The starting design was an 88-residue helical minibinder directed against an HNH endonuclease, or possibly a single domain of one.

Target sequence: MREKLSLARLKELLSYSPETGAFTWLKNRGRITAGDFAGNLDTRGYVRIIIDGKKYRAHRLAWLYTHGKWPEDQIDHVNGNCSDNRLENLREATCSQNNFNKPLQKNNTSGVKGVYWHKGKQRWTAMCRVNGKRFTVGTFIELEKAAEAIRDFRKANHGSFARNS

Starting binder: SFKRELKIAKRLLKQLEELYKEVKELAKSGNEEAKRLASKIAQGISQIRNVIENDPNEDKFEPLAEMVRYVKRWLKRYRRLAKEAKKQ

Computed backbone of the complex, before any changes:
Amino acid sequence: MREKLSLARLKELLSYSPETGAFTWLKNRGRITAGDFAGNLDTRGYVRIIIDGKKYRAHRLAWLYTHGKWPEDQIDHVNGNCSDNRLENLREATCSQNNFNKPLQKNNTSGVKGVYWHKGKQRWTAMCRVNGKRFTVGTFIELEKAAEAIRDFRKANHGSFARNS
Amino acid sequence: SFKRELKIAKRLLKQLEELYKEVKELAKSGNEEAKRLASKIAQGISQIRNVIENDPNEDKFEPLAEMVRYVKRWLKRYRRLAKEAKKQ
């Protein structure tokens, strides 16, 4: 109940592109120019948009825009990039998923080197550099499997002092 | 065509990064408009970077092309705003 912006008001003011993750303003309003990217990056990397004097996080607005109602839980960024508000990168977490995701969030910012989300395959892709060239180690449905695979690949191919550097 | 759009997108990103550096220097002098512009330019950099880095293949030509068109218009506008901010 804290978020009171209606779907109708949101669609009156802004257009959301699920494929790029961008919100753009539909109307000139004060200092706002129609067609401009809406929002600003905050220090934590989230996009915030001010609407009618209130601050909203763009990923939550994307959910409202797409599903017609506010999310009941937190919305996570699957690839860990808080400014990447493409629909495919957003998921709603339940209380159980929130507890499960806390360990994943400590290493889910793609802070595991060489692990990236591949949208076309809808899988985590593990990639590693060997002799300056990139190799795909594998693709995985679960982030933890991708992280395990790249860790094992690095142990086998880089030695301890070459890892992550 | 995808390859050409990706090249254009990477060129636009470089131009945004150059503009960001200019505006950040002006913001260091206490220019409040430059501080606000720097935040907006950083958002634009993030948006185009997300498209370039998260979609390296031809299946995503249409979102890439759309982002390129948006950023071209946006960059032109923000260059003008940065010039105006320098005048104070």

All structures and outcomes described here were computed rather than measured, so the predicted effects on binding may be mistaken.

The binder laid its second and third helices across a target surface formed largely by loops. On helix 2, Gln43 rested against target Phe37 and Gly39, while Asn50 hydrogen-bonded to target Asn81 and Ser83. On helix 3, Met67, Tyr70, Val71 and Trp74 gathered around target Phe37. Binder Glu33, Lys60 and Arg77 formed salt bridges with target Arg31, Glu88 and Asp36, respectively. Each mutant was made from, and compared with, the best design so far, called the template.

## Mutant 1

Arg36Tyr/Asn50Gln/Trp74Phe was predicted to bind worse. In the template, binder Arg36 lay against the like-charged target Arg31, Asn50 bonded to target Asn81 and Ser83, and Trp74 touched target Phe37. The mutant could not be placed reliably, leaving its new contacts and the share of each swap unknown.

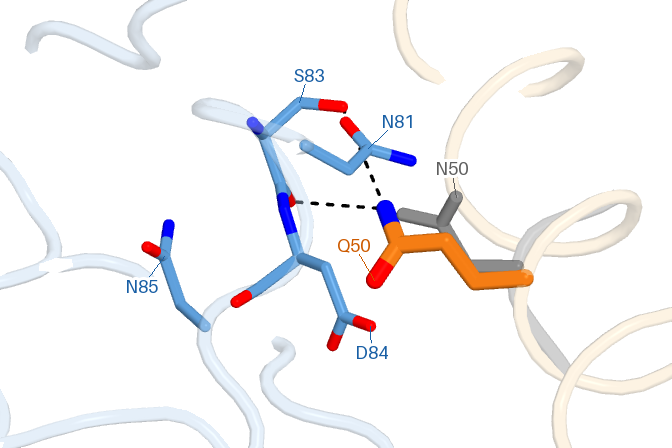
Asn50Gln near target Asn81, Ser83, Asp84 and Asn85, with the old side chain in gray, the new one in orange and target residues in blue. These views use one predicted model apiece and draw its polar contacts as dashes; the description keeps to bonds found in a majority of the models.

## Mutant 2

Asn50Gln alone also ranked worse. Asn50 had hydrogen-bonded to target Asn81 and to both the side chain and backbone of Ser83, while resting on Asp84. The model was again too uncertain to define new contacts. Glutamine carries the same amide one carbon farther out, so this loop probably required a particular reach as well as polarity.

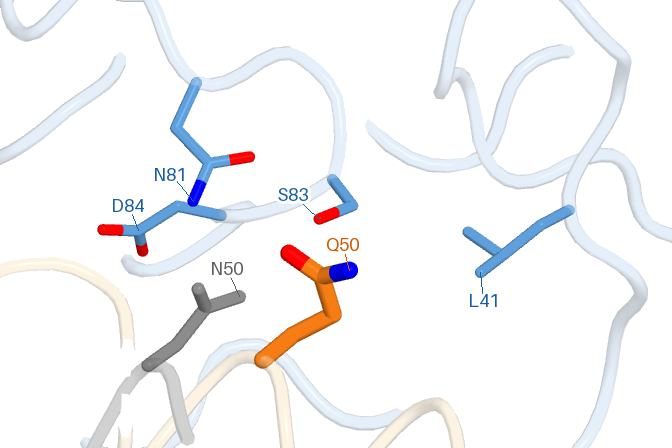
Asn50Gln with target Leu41, Asn81, Ser83 and Asp84.

## Mutant 3

Gln43Phe was predicted to boost binding. Gln43 had touched target Phe37 and Gly39 and bonded to the backbone of Ala38. The phenyl ring gave up that bond but covered the target from Phe37 through Leu41, along with Val47, and burying this partly nonpolar patch plausibly outweighed the loss. Nearby, binder Gln47 gained a bond to the backbone of target Ser83, while binder Ser46 lost its bond to that residue. This mutant became the template.

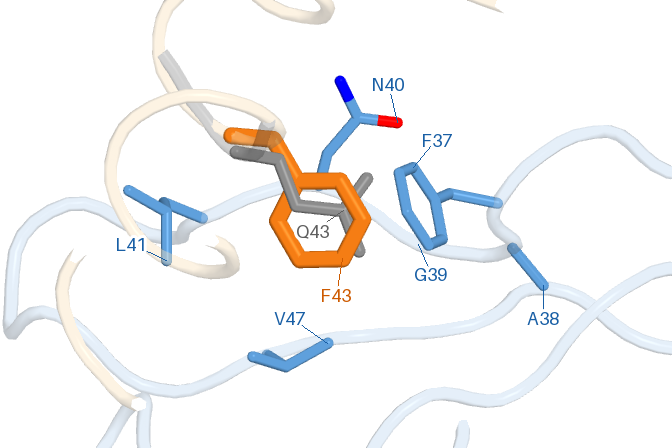
Gln43Phe with target Phe37, Ala38, Gly39, Asn40, Leu41 and Val47.

## Mutant 4

Glu33Asp/Gln47Arg/Tyr70Asp was predicted to be strongly deleterious, and no dependable binding mode emerged. The swaps shortened the salt-bridge partner of target Arg31, replaced the amide bonded to target Ser83, and put a carboxylate where a ring had lain against target Thr24. Charge beside the hydrophobic core of the interface may have been costly, but the effects were not separated.

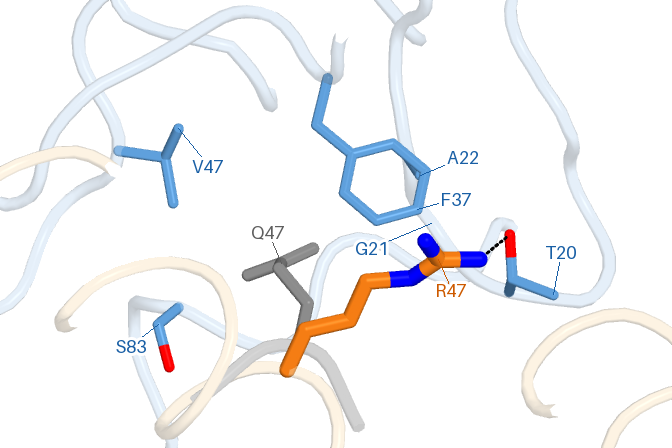
Gln47Arg with target Thr20, Gly21, Ala22, Phe37, Val47 and Ser83.

## Mutant 5

Gln47Leu/Asn50Gln/Arg73Gly was predicted to diminish binding. Binder Leu47 exchanged the bond to target Ser83 for nonpolar contact with Ala22 and Phe37. Gln50 still rested on target Asp84 but lacked the hydrogen bonds of asparagine, and Gly73 lost a marginal contact with target Gly35. Binder Phe43 also lost contact with target Phe37. Lost bonding to the Ser83 loop was a likely cost, and glycine may have loosened helix 3.

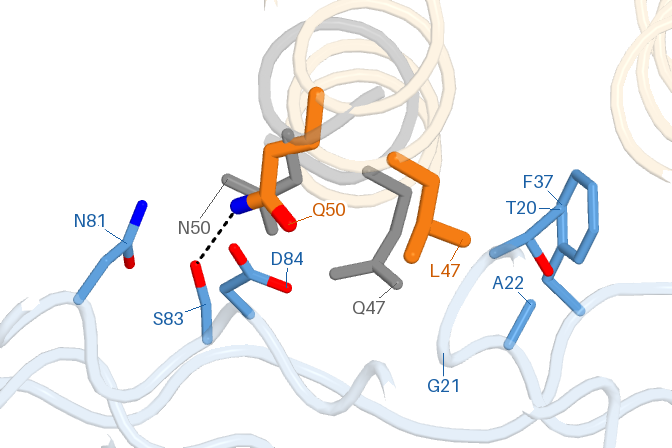
Asn50Gln and Gln47Leu with target Thr20, Gly21, Ala22, Phe37, Asn81, Ser83 and Asp84.

## Mutant 6

Phe43Met was predicted to stabilize the complex. Methionine kept the contacts with target Gly39, Asn40, Leu41 and Val47 but gave up Phe37 and Ala38, and binder Gln47 now lay against target Phe37. A slimmer, flexible side chain may have fitted the patch more comfortably and left room for its neighbor. Met43 was carried forward.

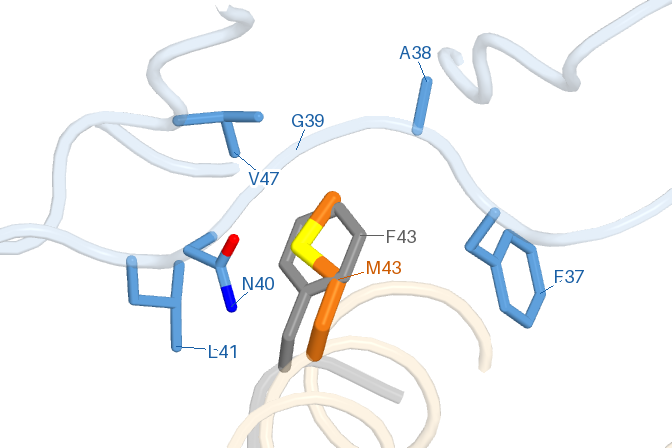
Phe43Met with target Phe37, Ala38, Gly39, Asn40, Leu41 and Val47.

## Mutant 7

Pro63Ala was predicted to be neutral. Both residues touched target Glu19 from helix 3, suggesting that this contact did not need the proline ring. Binder Arg36 gained contact with target Arg31, without evident benefit. The template kept Pro63.

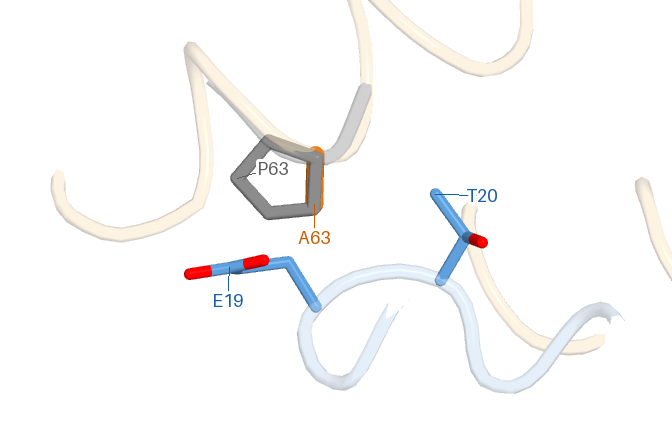
Pro63Ala with target Glu19 and Thr20, the old binder laid onto the new pose.

## Mutant 8

Lys40Glu/Asn50Ser/Asn54Tyr ranked far worse, with no trustworthy placement on the target. Binder Lys40 had bonded to the backbone of target Phe37 and Gly39, a role in which glutamate cannot donate hydrogen bonds. Binder Asn50 had engaged target Asn81 and Ser83, and Asn54 had bonded to target Asn79 and Asp84. Disturbing these polar anchors together probably explained the decline.

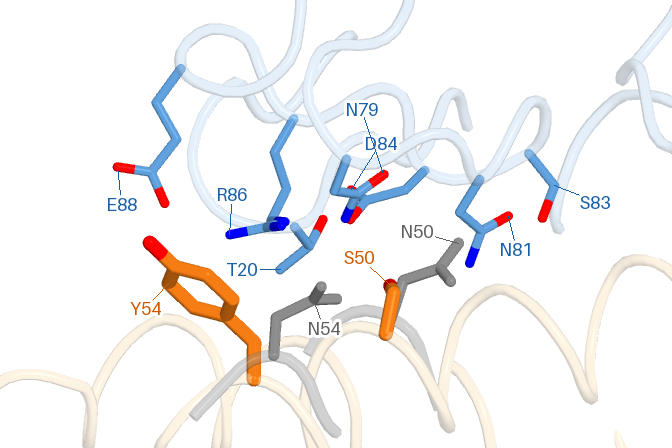
Asn54Tyr and Asn50Ser with target Thr20, Asn79, Asn81, Ser83, Asp84, Arg86 and Glu88.

## Mutant 9

For Glu33Met/Asn50Lys/Tyr78Arg, much worse binding was predicted, and the new contacts could not be determined. Binder Glu33 had only grazed target Arg31 in this template. Asn50, however, held its bonds to the Ser83 loop, and Tyr78 both rested on and hydrogen-bonded to target Asp36. Those two swaps were therefore the likelier causes.

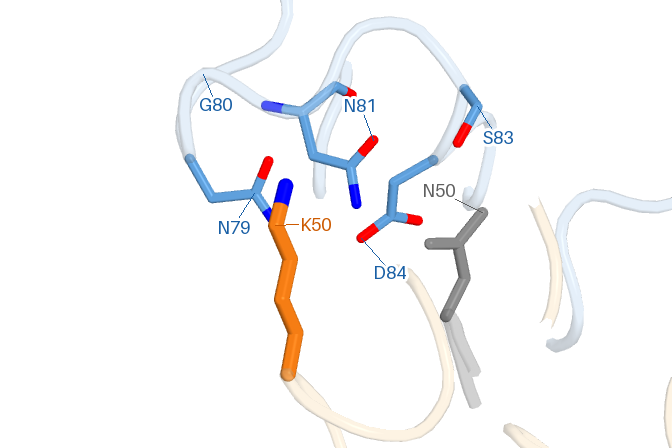
Asn50Lys with target Asn79, Gly80, Asn81, Ser83 and Asp84, the mutant laid onto the template's pose.

## Mutant 10

Met43Phe/Glu66Met/Tyr78Asp was predicted to destabilize the complex severely. Phe43 regained its broader footprint, which had already ranked below methionine. Binder residue 66 only brushed the target near Ser17, before and after. Asp78 made no lasting contact in place of the tyrosine's hold on target Asp36, and may have been repelled by that carboxylate.

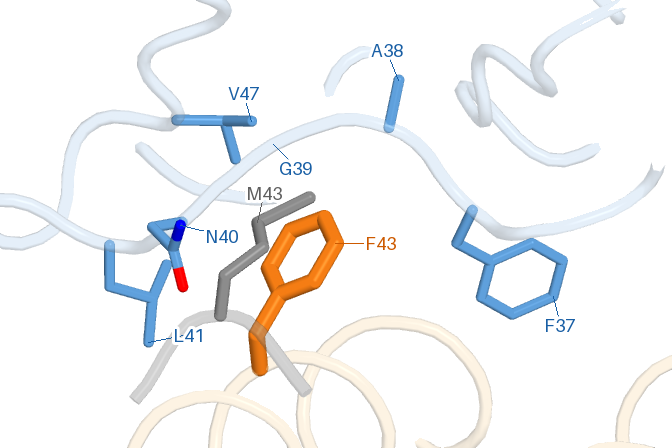
Met43Phe with target Phe37, Ala38, Gly39, Asn40, Leu41 and Val47.

## Mutant 11

Asn50Gln, now on the Met43 template, was again predicted to bind worse. Gln50 stayed against target Asp84 but bonded to the backbone of Thr20 instead of to Asn81 and Ser83. The substitute bond apparently did not compensate, supporting the view that the longer amide fitted this loop poorly.

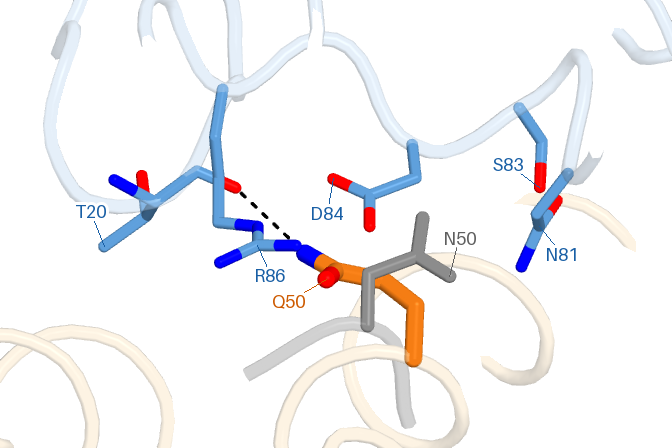
Asn50Gln with target Thr20, Asn81, Ser83, Asp84 and Arg86.

## Mutant 12

Asn50Met was predicted to diminish binding sharply. Methionine lay against target Ser83 and Asp84 but reproduced none of the asparagine's hydrogen bonds. Binder Met43 also lost contact with target Asn40, and Tyr78 lost its bond to target Asp36. Filling the space evidently did not suffice, perhaps because it covered polar groups without giving them partners.

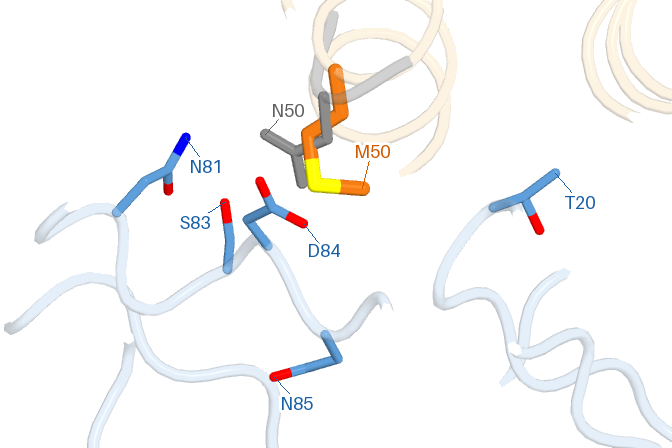
Asn50Met with target Thr20, Asn81, Ser83, Asp84 and Asn85.

## Mutant 13

Tyr78Lys ranked far worse, and its position on the target was unresolved. Lysine could in principle pair with target Asp36, yet this single swap was enough for a large decline. Together with the arginine and aspartate mutants, it suggested that the tyrosine's ring and hydroxyl mattered more than charge.

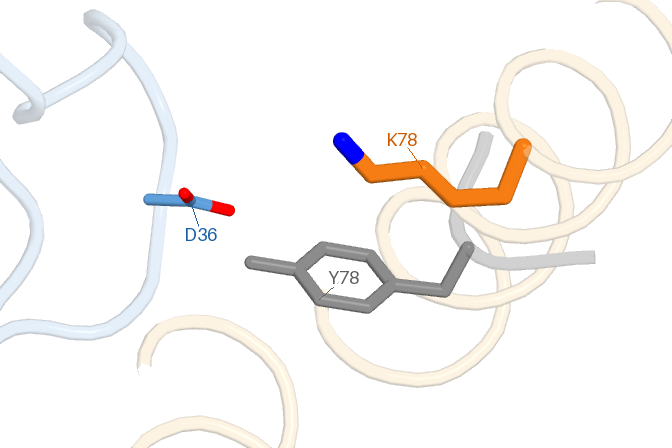
Tyr78Lys with target Asp36, the mutant laid onto the template's pose.

## Mutant 14

Gly44Ala/Glu62Lys/Tyr70Leu was predicted to bind much better. Binder Ala44 packed against target Phe37, which glycine had scarcely reached. Leu70 contacted both target Thr24 and Phe37, whereas the template's tyrosine touched only Thr24. Lys62 came marginally within reach of target Glu19, where glutamate had made no stable contact. Binder Trp74 left target Phe37 for Thr33 and the Gly35 backbone, and Arg77 lost its salt bridge to target Asp36. Closer packing around Phe37, alanine's preference for helices and a more complementary charge could all have helped, but none was isolated. All three swaps entered the template.

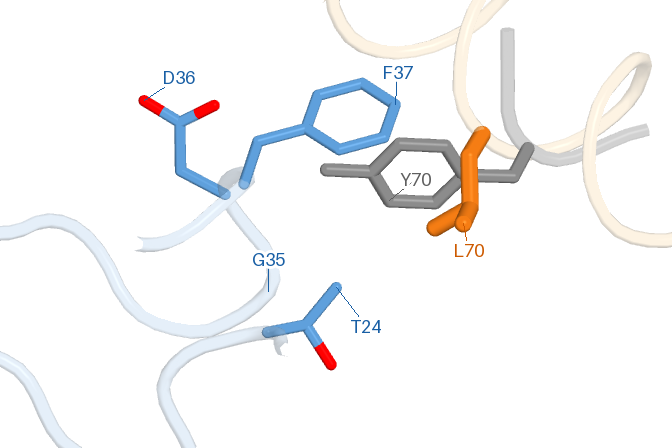
Tyr70Leu with target Thr24, Gly35, Asp36 and Phe37.

## Mutant 15

Met43Phe/Gln47Leu/Asn50Gln was predicted to be highly deleterious. Binder Phe43 gained target Phe37 but lost Asn40, and Leu47 gained target Ala22 at the expense of the Ser83 backbone bond. Gln50 still bonded to target Ser83, but no longer to its backbone or to Asn81. Binder Asn54 also lost its bond to target Asn79. The extra nonpolar contact seemingly could not offset the weakened polar network.

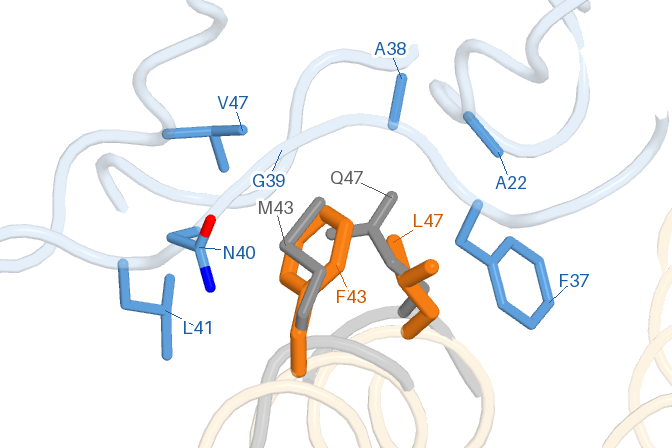
Met43Phe and Gln47Leu with target Ala22, Phe37, Ala38, Gly39, Asn40, Leu41 and Val47.

## Final design and target preferences

The best design was mutant 14, which differed from the start by Gln43Met/Gly44Ala/Glu62Lys/Tyr70Leu. It was predicted to bind far better than the starting design, with a confidently modelled interface.

Final binder: SFKRELKIAKRLLKQLEELYKEVKELAKSGNEEAKRLASKIAMAISQIRNVIENDPNEDKFKPLAEMVRLVKRWLKRYRRLAKEAKKQ

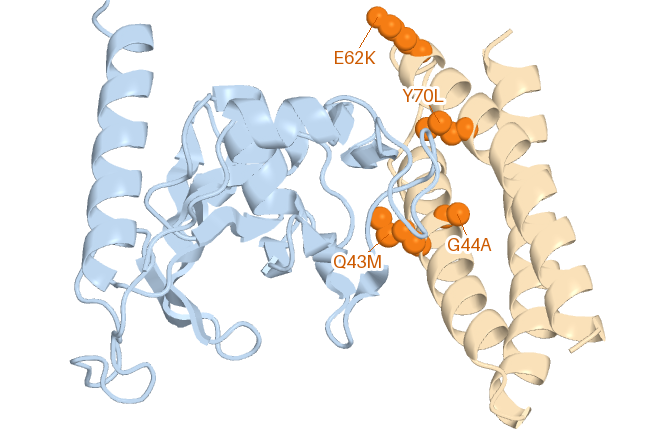
The whole final complex, with the target in pale blue, the binder in pale orange and side chains that differ from the start as orange spheres.

The predictions favored a close-fitting, largely nonpolar core. At binder position 43, facing target Leu41 and Val47, methionine outranked phenylalanine, which outranked glutamine. Target Phe37 was surrounded by binder Ala44, Gln47, Met67, Leu70 and Val71, although Ala44 and Leu70 were tested only together with Lys62. Position 63, at the edge, accepted proline or alanine.

Beside this core, the predictions favored specific hydrogen-bonding groups: binder Asn50 against target Asn81 and Ser83, and binder Tyr78 against target Asp36. They argued against lengthening Asn50 or making it nonpolar, and against replacing Tyr78 with a charged residue, even one of complementary sign. Binder Lys40, Gln47 and Asn54 also appeared worth keeping, and aspartate at position 70 worth avoiding, though that evidence came only from combined swaps.